Student: The target is a bacterial YCII-related domain-containing protein.

Target sequence: MQYVYVLKPARAEIALHRPTPAEEAVIEEHFRYQEELNRRGIVLLAGHTTLEDERAFALCVIEAPSEPVARDIMNKDPAVWQGIMTGELFPFRVTMMAEHALQS

Starting nanobody: QVQLQESGGGLVQPGGSLRLSCAASGSTSSLLMQGWYRQVPGKERELVATINYNGRTRFADSARGRFTISRGNAKNTVYLQMNNLKPEDTAVYYCWSLEFDGGLSDTWGQGTQVTVSS

Modelled complex:
Amino acid sequence: MQYVYVLKPARAEIALHRPTPAEEAVIEEHFRYQEELNRRGIVLLAGHTTLEDERAFALCVIEAPSEPVARDIMNKDPAVWQGIMTGELFPFRVTMMAEHALQS
Amino acid sequence: QVQLQESGGGLVQPGGSLRLSCAASGSTSSLLMQGWYRQVPGKERELVATINYNGRTRFADSARGRFTISRGNAKNTVYLQMNNLKPEDTAVYYCWSLEFDGGLSDTWGQGTQVTVSS
Repeated sequence: MQYVYVLKPARAEIALHRPTPAEEAVIEEHFRYQEELNRRGIVLLAGHTTLEDERAFALCVIEAPSEPVARDIMNKDPAVWQGIMTGELFPFRVTMMAEHALQS
Repeated sequence: QVQLQESGGGLVQPGGSLRLSCAASGSTSSLLMQGWYRQVPGKERELVATINYNGRTRFADSARGRFTISRGNAKNTVYLQMNNLKPEDTAVYYCWSLEFDGGLSDTWGQGTQVTVSS
């Protein structure tokens, strides 16, 4: 099964690209979390908007055996459990992906 | 968390075949993928093949075309079929699994020796 989890900044300053040093550290930890899952083949795609306003969000497309496991993956994202982002999980289906968008 | 038990290793002539088995016990509900690594003395463990919960497989270049990986009908056993074996395939083969239960967790079997010699 595939899922997408969508993250939205918990504070307006994060959406405006002005995190505190503590929040910057959590954002770095969050990136490493998704990077490791991507290296292991669990995260298929991760990215974020480049907006600097309240519409900002990030998404992470994952493969997991069930919704409970997918939710555990989302809830263990450092951005989520440390409270700088709020997360929402959706069942998802990747219908296409351009080969040249990703380098092997 | 799963526990892993390998079997099926041994001595085989070049060009021969072996089938390794890995039995998993315990809960498999958090299992993301399973597979095989191998290790030659003095070198790091290297990936041979993986199979995810959907049955999608991946292989190291050295194994592609000669090895296949499959899961038993009960899904608690993973097999590595090794064909056209070469002396450079000589190694200890480890069953491996990856789970996510509060975090990523790797589990390793005890290892089984495969020796390919004339």

Tutor: All the structures and binding effects here are computed predictions rather than laboratory measurements.

Student: Numbering sequentially along each chain, does predicted binding rise with Asn52Arg and Tyr53Phe in the nanobody's CDR2?

Tutor: Yes, it rises. Asn52 only grazes the target's Glu63, whereas the longer, positive Arg52 forms a salt bridge with it and hydrogen-bonds to the target's Gly41 backbone. Phe53 loses tyrosine's hydrogen bonds to the backbone of target Met1 and Ala64, but still packs against Glu63, Ala64 and Pro65. Arginine's reach may explain the gain, though the substitutions come together. This variant becomes the parent sequence.

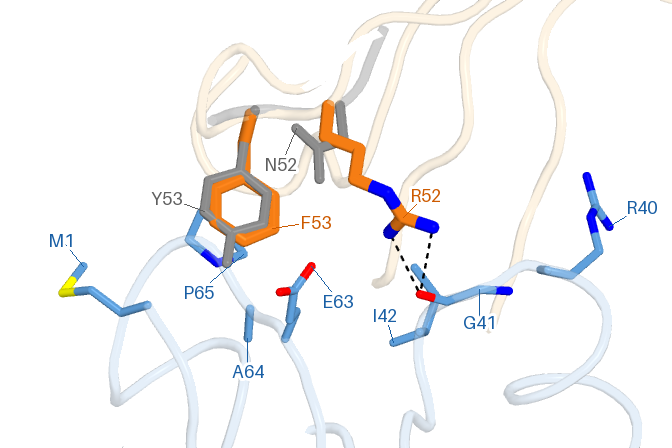
Asn52Arg and Tyr53Phe near target Gly41, Glu63 and Pro65, with old side chains gray, new ones orange and target residues blue. Each close-up shows one of several predicted models, with close polar atoms joined by dashes; only those that persist from model to model count as bonds in the text.

Student: Would you expect Gly102Asn with Leu104Ile, in CDR3, to improve, impair or maintain binding?

Tutor: They likely maintain it. Asn102 keeps glycine's backbone hydrogen bond to target Asp72, and also packs against and hydrogen-bonds to Lys76. Ile104 covers target Leu37, as leucine does, and adds Arg40. The extra contacts bring no clear benefit, so the parent sequence stays.

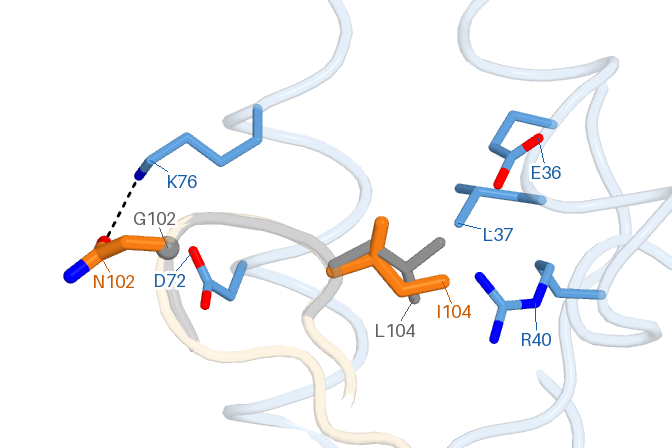
Gly102Asn and Leu104Ile beside target Leu37, Arg40, Asp72 and Lys76.

Student: Do Phe53Met in CDR2 and Phe100Glu in CDR3 make this a weaker binder?

Tutor: Yes, a far weaker one by prediction, with no dependable docked structure. In the parent, Phe100 lies against the target's helical residues Tyr33, Leu37, Asp72, Ile73 and Lys76. Glutamate would bring a negative charge into a largely hydrophobic patch beside Asp72. That is a plausible cause, but the ring at position 53 disappears too.

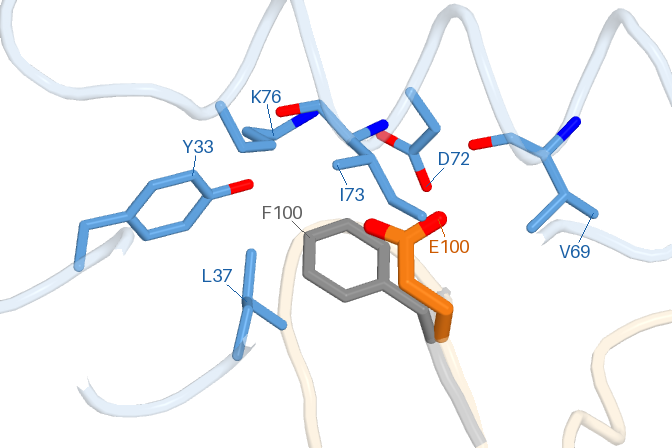
Phe100Glu laid onto the parent's pose, among target Tyr33, Leu37, Asp72, Ile73 and Lys76.

Student: Is the CDR3 variant with Gly102Gln and Leu104His an improvement?

Tutor: No, a large predicted regression, and its position on the target is uncertain. Since asparagine and isoleucine are tolerated here, perhaps polar histidine is a poor partner for target Leu37, or the longer glutamine disturbs the loop's backbone bond to Asp72.

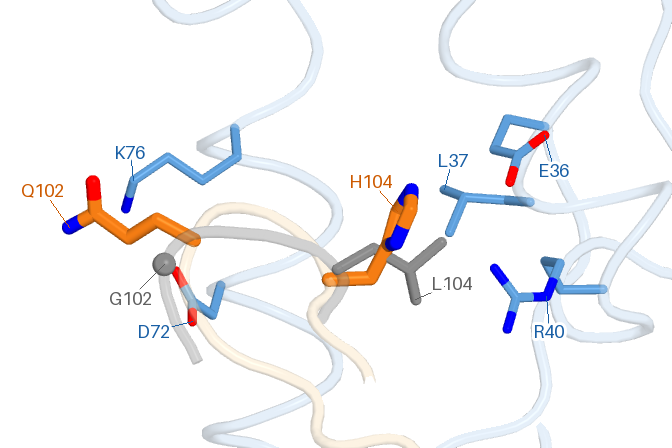
Gly102Gln and Leu104His laid onto the parent's pose, near target Leu37, Asp72 and Lys76.

Student: Does binding rise after Leu32Phe in CDR1 and Asn54Thr in CDR2?

Tutor: Yes, it is predicted to rise. Leu32 packs only against target Ile42, while Phe32 also reaches Ala64, Pro65, Val69 and Ile73. Thr54 rests on target Glu63, which asparagine just brushes. Meanwhile the binder's Arg52 trades its Glu63 salt bridge for a hydrogen bond to the target's Arg40 backbone. The larger ring probably fills a hydrophobic hollow better, although threonine may contribute. Both substitutions join the parent sequence.

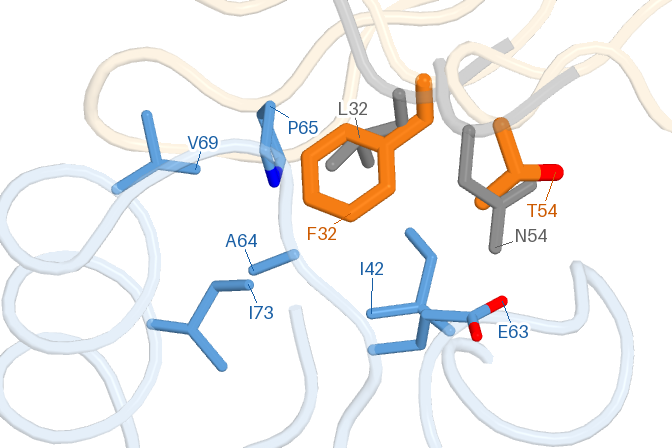
Leu32Phe and Asn54Thr against target Ile42, Glu63, Pro65, Val69 and Ile73.

Student: What is your estimate for Leu31Tyr in CDR1 with Phe53Leu: improved, impaired or maintained binding?

Tutor: Likely impaired, and greatly. Tyr31 only skims target Pro65, as leucine does. Leu53 keeps target Ala64 and Pro65 but no longer covers Glu63. The binder also loses Arg52's bond to the Arg40 backbone and Arg56's salt bridge with Glu63. The flat ring at 53 may help seat the whole of CDR2.

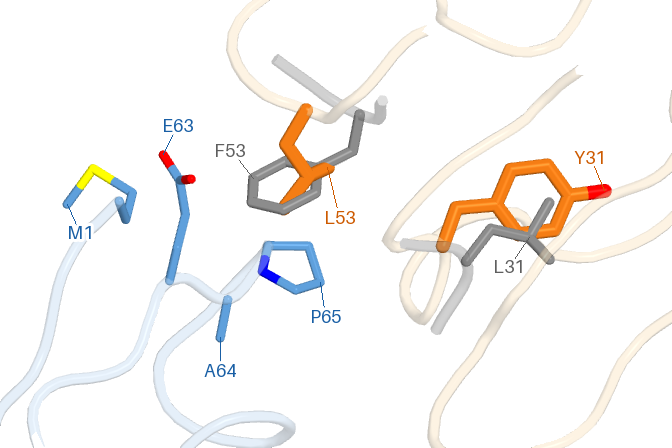
Leu31Tyr and Phe53Leu near target Met1, Glu63, Ala64 and Pro65.

Student: Can you tell me whether Phe53Glu with Asp101Leu in CDR3 weakens binding?

Tutor: Yes, predicted binding is weaker. Leu101 removes a negative charge near target Asp72 but finds no lasting contact. Glu53 retains only a light touch on target Pro65, perhaps because Glu63 repels it. The nanobody shifts: its Met33 meets target Arg40 and Ile42, and its Tyr37 hydrogen-bonds to Glu36. In exchange, its Phe32 leaves target Ile73, and both Arg52 and Leu98 lose their hold on Arg40.

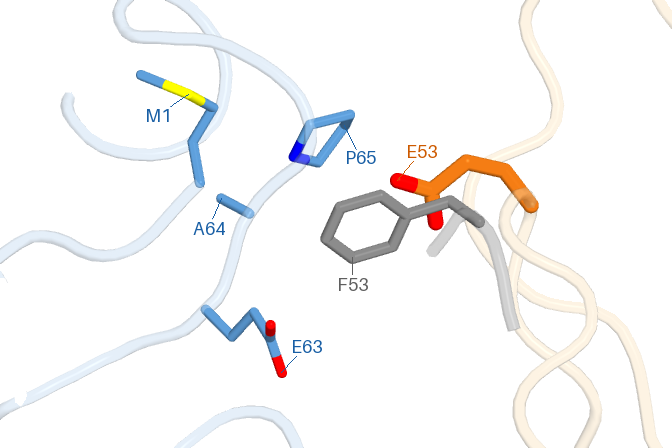
Phe53Glu beside target Met1, Glu63, Ala64 and Pro65.

Student: Does Phe53Lys with Thr54His, both in CDR2, represent an improvement?

Tutor: No, the prediction is a severe regression, without a reliable binding pose. Lysine might seem a match for target Glu63, but it gives up the ring lying across Glu63, Ala64 and Pro65. Shape may matter more than charge here, though histidine could also crowd the spot where Thr54 meets Glu63.

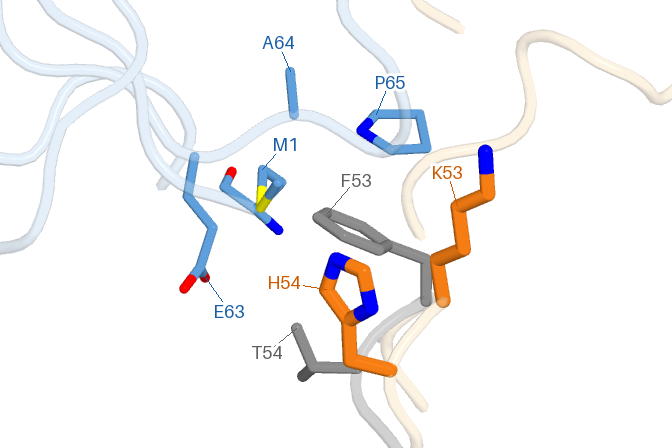
Phe53Lys and Thr54His laid onto the parent's pose, near target Glu63, Ala64 and Pro65.

Student: Does binding rise with Ser29Asp and Met33Glu in CDR1?

Tutor: Yes, computed binding rises. Asp29 grazes target Pro65 and Val69, just as serine does. Met33 brushes target Arg40, while Glu33 has no persistent partner, and the binder's Phe32 slips off target Ile73. These contacts do not explain the gain. Both substitutions are carried into the parent sequence.

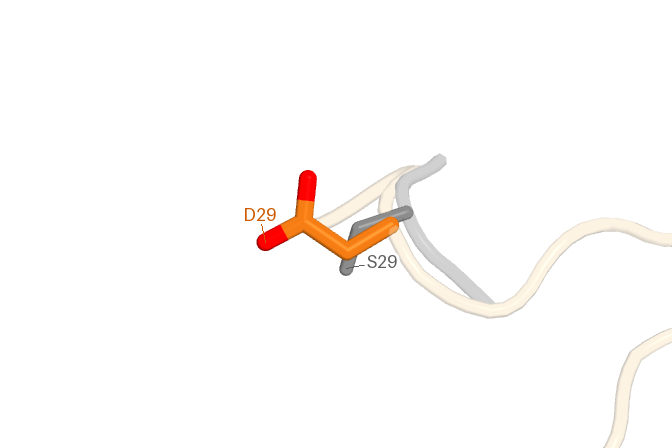
Ser29Asp, with no target residue close enough to be drawn.

Student: Should Arg52Ser in CDR2 and Leu104Tyr in CDR3 improve, impair or maintain binding?

Tutor: They likely impair it badly, and no trustworthy pose emerges. In the parent, Arg52 bonds to the target's Arg40 backbone and leans on Gly41, while Leu104 packs against target Glu36 and Leu37. Serine is probably too short to span that gap, and tyrosine may be too bulky for leucine's place.

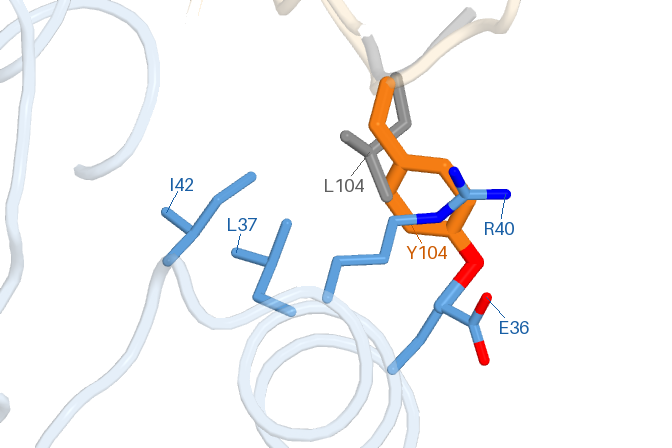
Leu104Tyr near target Glu36, Leu37, Arg40 and Ile42.

Student: Is the nanobody a weaker binder with Ser30Gly in CDR1 and Trp96Tyr in CDR3?

Tutor: Not weaker, just about equivalent in the predictions. Position 30 skims target Val69 either way. Tyr96 hydrogen-bonds to target Arg40, which tryptophan only brushes, but the binder's Arg52 stops packing on Gly41. The gain and loss may cancel, and the parent sequence is unchanged.

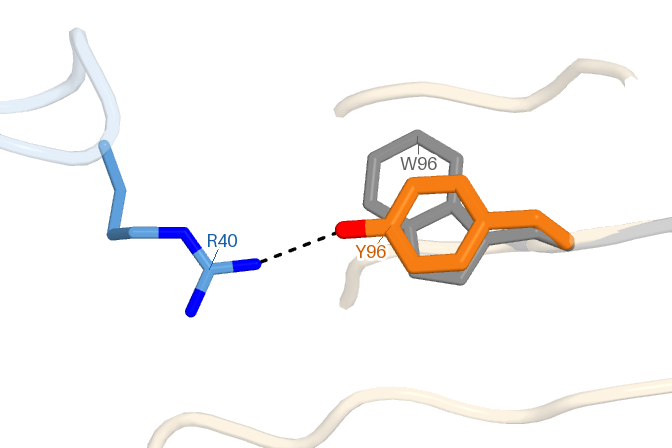
Trp96Tyr next to target Arg40.

Student: Is Ser30Gly paired with Arg52His an improvement?

Tutor: No, a predicted regression. Gly30 again just grazes target Val69. His52 settles against target Glu63, giving up arginine's contacts with Gly41 and the Arg40 backbone. Because Ser30Gly also appears in the previous, neutral variant, histidine is the likelier cause, presumably for lack of reach.

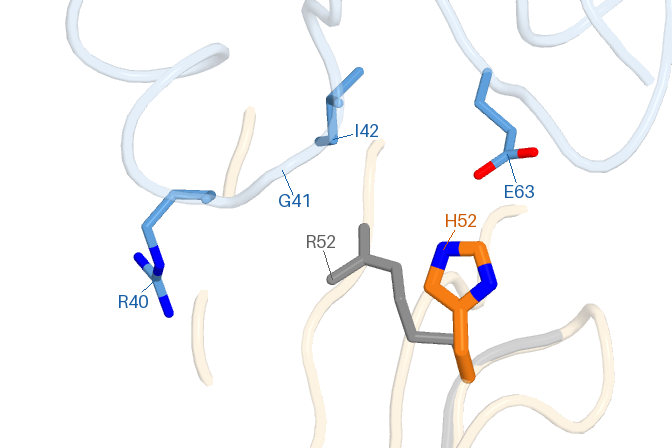
Arg52His among target Arg40, Gly41, Ile42 and Glu63.

Student: Does binding go up after Leu31Ile and Phe32Arg in CDR1?

Tutor: No, it is predicted to fall steeply, and the complex cannot be modelled with confidence. Leu31 makes only glancing contact with target Pro65, but Phe32 sits among Ile42, Ala64, Pro65 and Val69. Those nonpolar side chains offer a charged arginine nothing to pair with, making it the more probable source of the loss.

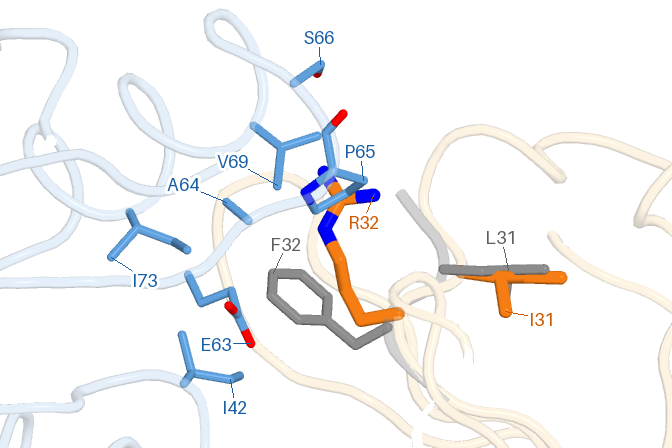
Leu31Ile and Phe32Arg laid onto the parent's pose, near target Ile42, Ala64, Pro65 and Val69.

Student: How would you estimate the effect on binding of Leu98Phe with Asp106Gly in CDR3?

Tutor: They likely impair it greatly. Phe98 keeps leucine's packing on target Arg40 and adds Ile42, but Gly106 has no side chain to replace aspartate's salt bridge with Arg40. The binder's Arg52 also comes away from target Gly41. Extra hydrophobic contact apparently cannot make up for the missing charge pair, though the larger ring could itself be disruptive.

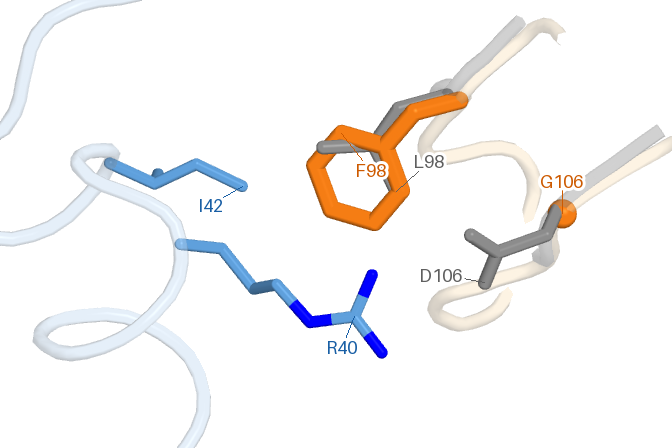
Leu98Phe and Asp106Gly beside target Arg40 and Ile42.

Student: Would Phe53Leu together with Asp101Arg make a weaker binder?

Tutor: Yes, weaker in the predictions. Reversing the charge at 101 removes the repulsion from target Asp72, yet arginine only brushes that residue and forms no salt bridge. Leu53 again holds target Ala64 and Pro65 without covering Glu63. Both Phe53Leu variants fare poorly, which suggests that the ring matters and may mask any benefit at 101.

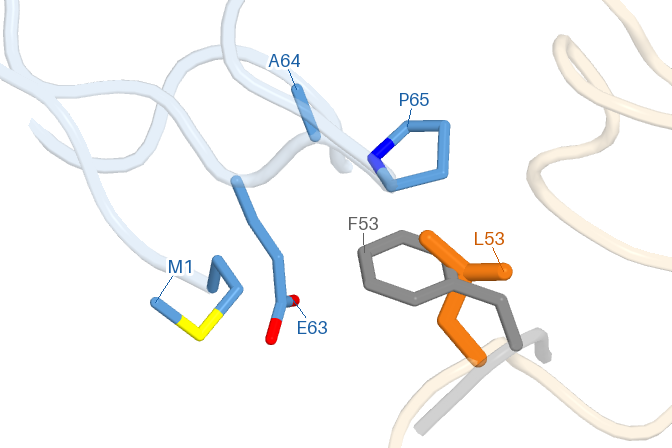
Phe53Leu against target Met1, Glu63, Ala64 and Pro65.

Student: Does the variant with Arg52Ile and Phe100Trp improve binding?

Tutor: No, it is a large computed regression. Ile52 has no steady contact to replace arginine's hold on target Arg40 and Gly41. Trp100 keeps most of phenylalanine's partners, swaps target Leu37 for Val69 and hydrogen-bonds to Asp72. The binder's Leu104 gains target Arg40 and Ile42, but its Asp101 moves away from Asp72 and Gly102 loses its backbone bond there. The bigger ring may displace CDR3, although losing Arg52 could account for much of the drop.

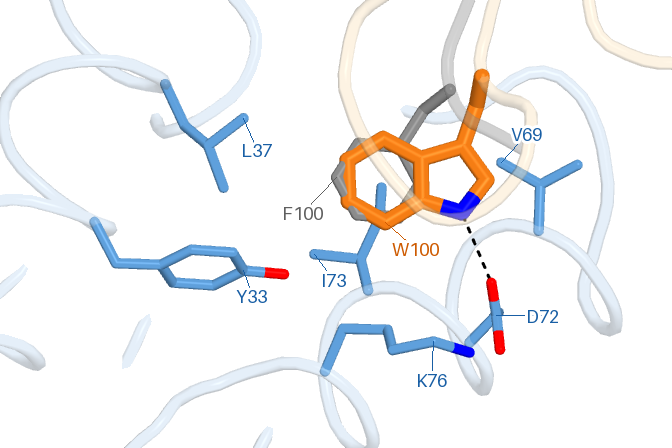
Phe100Trp among target Tyr33, Leu37, Val69, Asp72, Ile73 and Lys76.

Student: Does binding rise with Phe32Met and Phe100Leu?

Tutor: No, predicted binding falls sharply, leaving no credible pose. Both replacements are hydrophobic, but neither offers a broad, rigid face like those of Phe32 against target Ile42 and Val69, or Phe100 against Tyr33 and Ile73. Hydrophobicity alone seems insufficient at one or both sites.

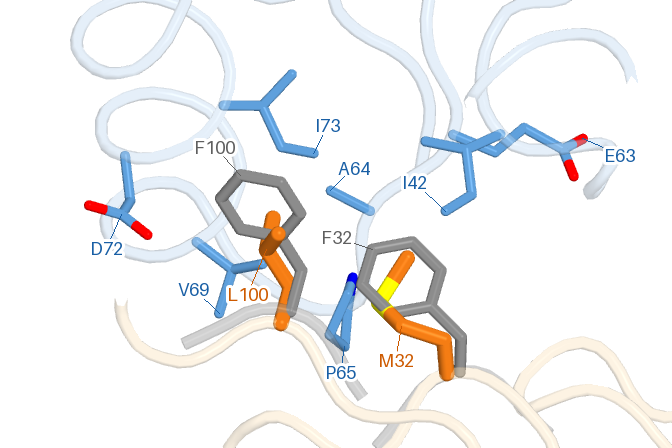
Phe32Met and Phe100Leu laid onto the parent's pose, near target Ile42, Pro65, Val69, Asp72 and Ile73.

Student: Which design comes out best overall?

Tutor: The parent sequence carrying Ser29Asp, Leu32Phe, Met33Glu, Asn52Arg, Tyr53Phe and Asn54Thr. It is predicted to bind far better than the starting nanobody, with a confidently modelled interface.

Its sequence: QVQLQESGGGLVQPGGSLRLSCAASGSTDSLFEQGWYRQVPGKERELVATIRFTGRTRFADSARGRFTISRGNAKNTVYLQMNNLKPEDTAVYYCWSLEFDGGLSDTWGQGTQVTVSS

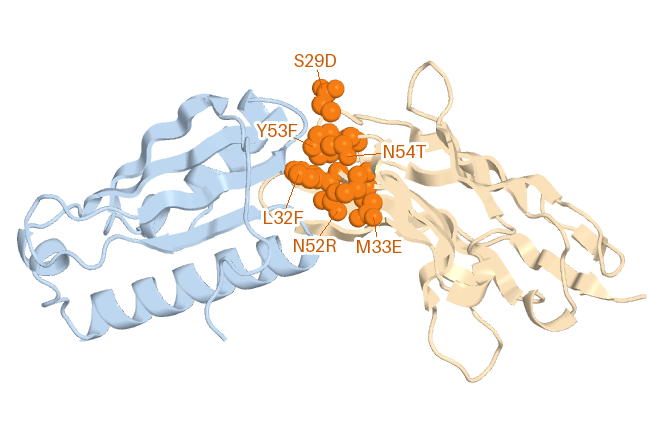
The whole final complex, with the target pale blue, the binder pale orange and side chains that differ from the start as orange spheres.

Student: So what does this target want from a binder?

Tutor: The predictions favor three phenylalanines: Phe32 in the hydrophobic patch formed by target Ile42, Ala64, Pro65 and Val69; Phe53 across target Glu63, Ala64 and Pro65; and Phe100 against the helical surface of target Tyr33, Leu37, Asp72, Ile73 and Lys76.

Around target Arg40, they favor a long hydrogen-bond donor, Arg52, reaching the backbone, with Leu98 packing on the residue and Asp106 pairing with its charge. Binder position 104 suits leucine or isoleucine against target Leu37, and 102 suits glycine or asparagine, preserving the backbone bond to Asp72. Asp29 and Glu33 are favored as a pair, for no evident structural reason.

The predictions discourage charged or nonaromatic replacements for the three rings, a shorter side chain at 52, removal of the acid at 106, and histidine or tyrosine at 104. Since every variant combines two substitutions, each preference for a single position remains an inference.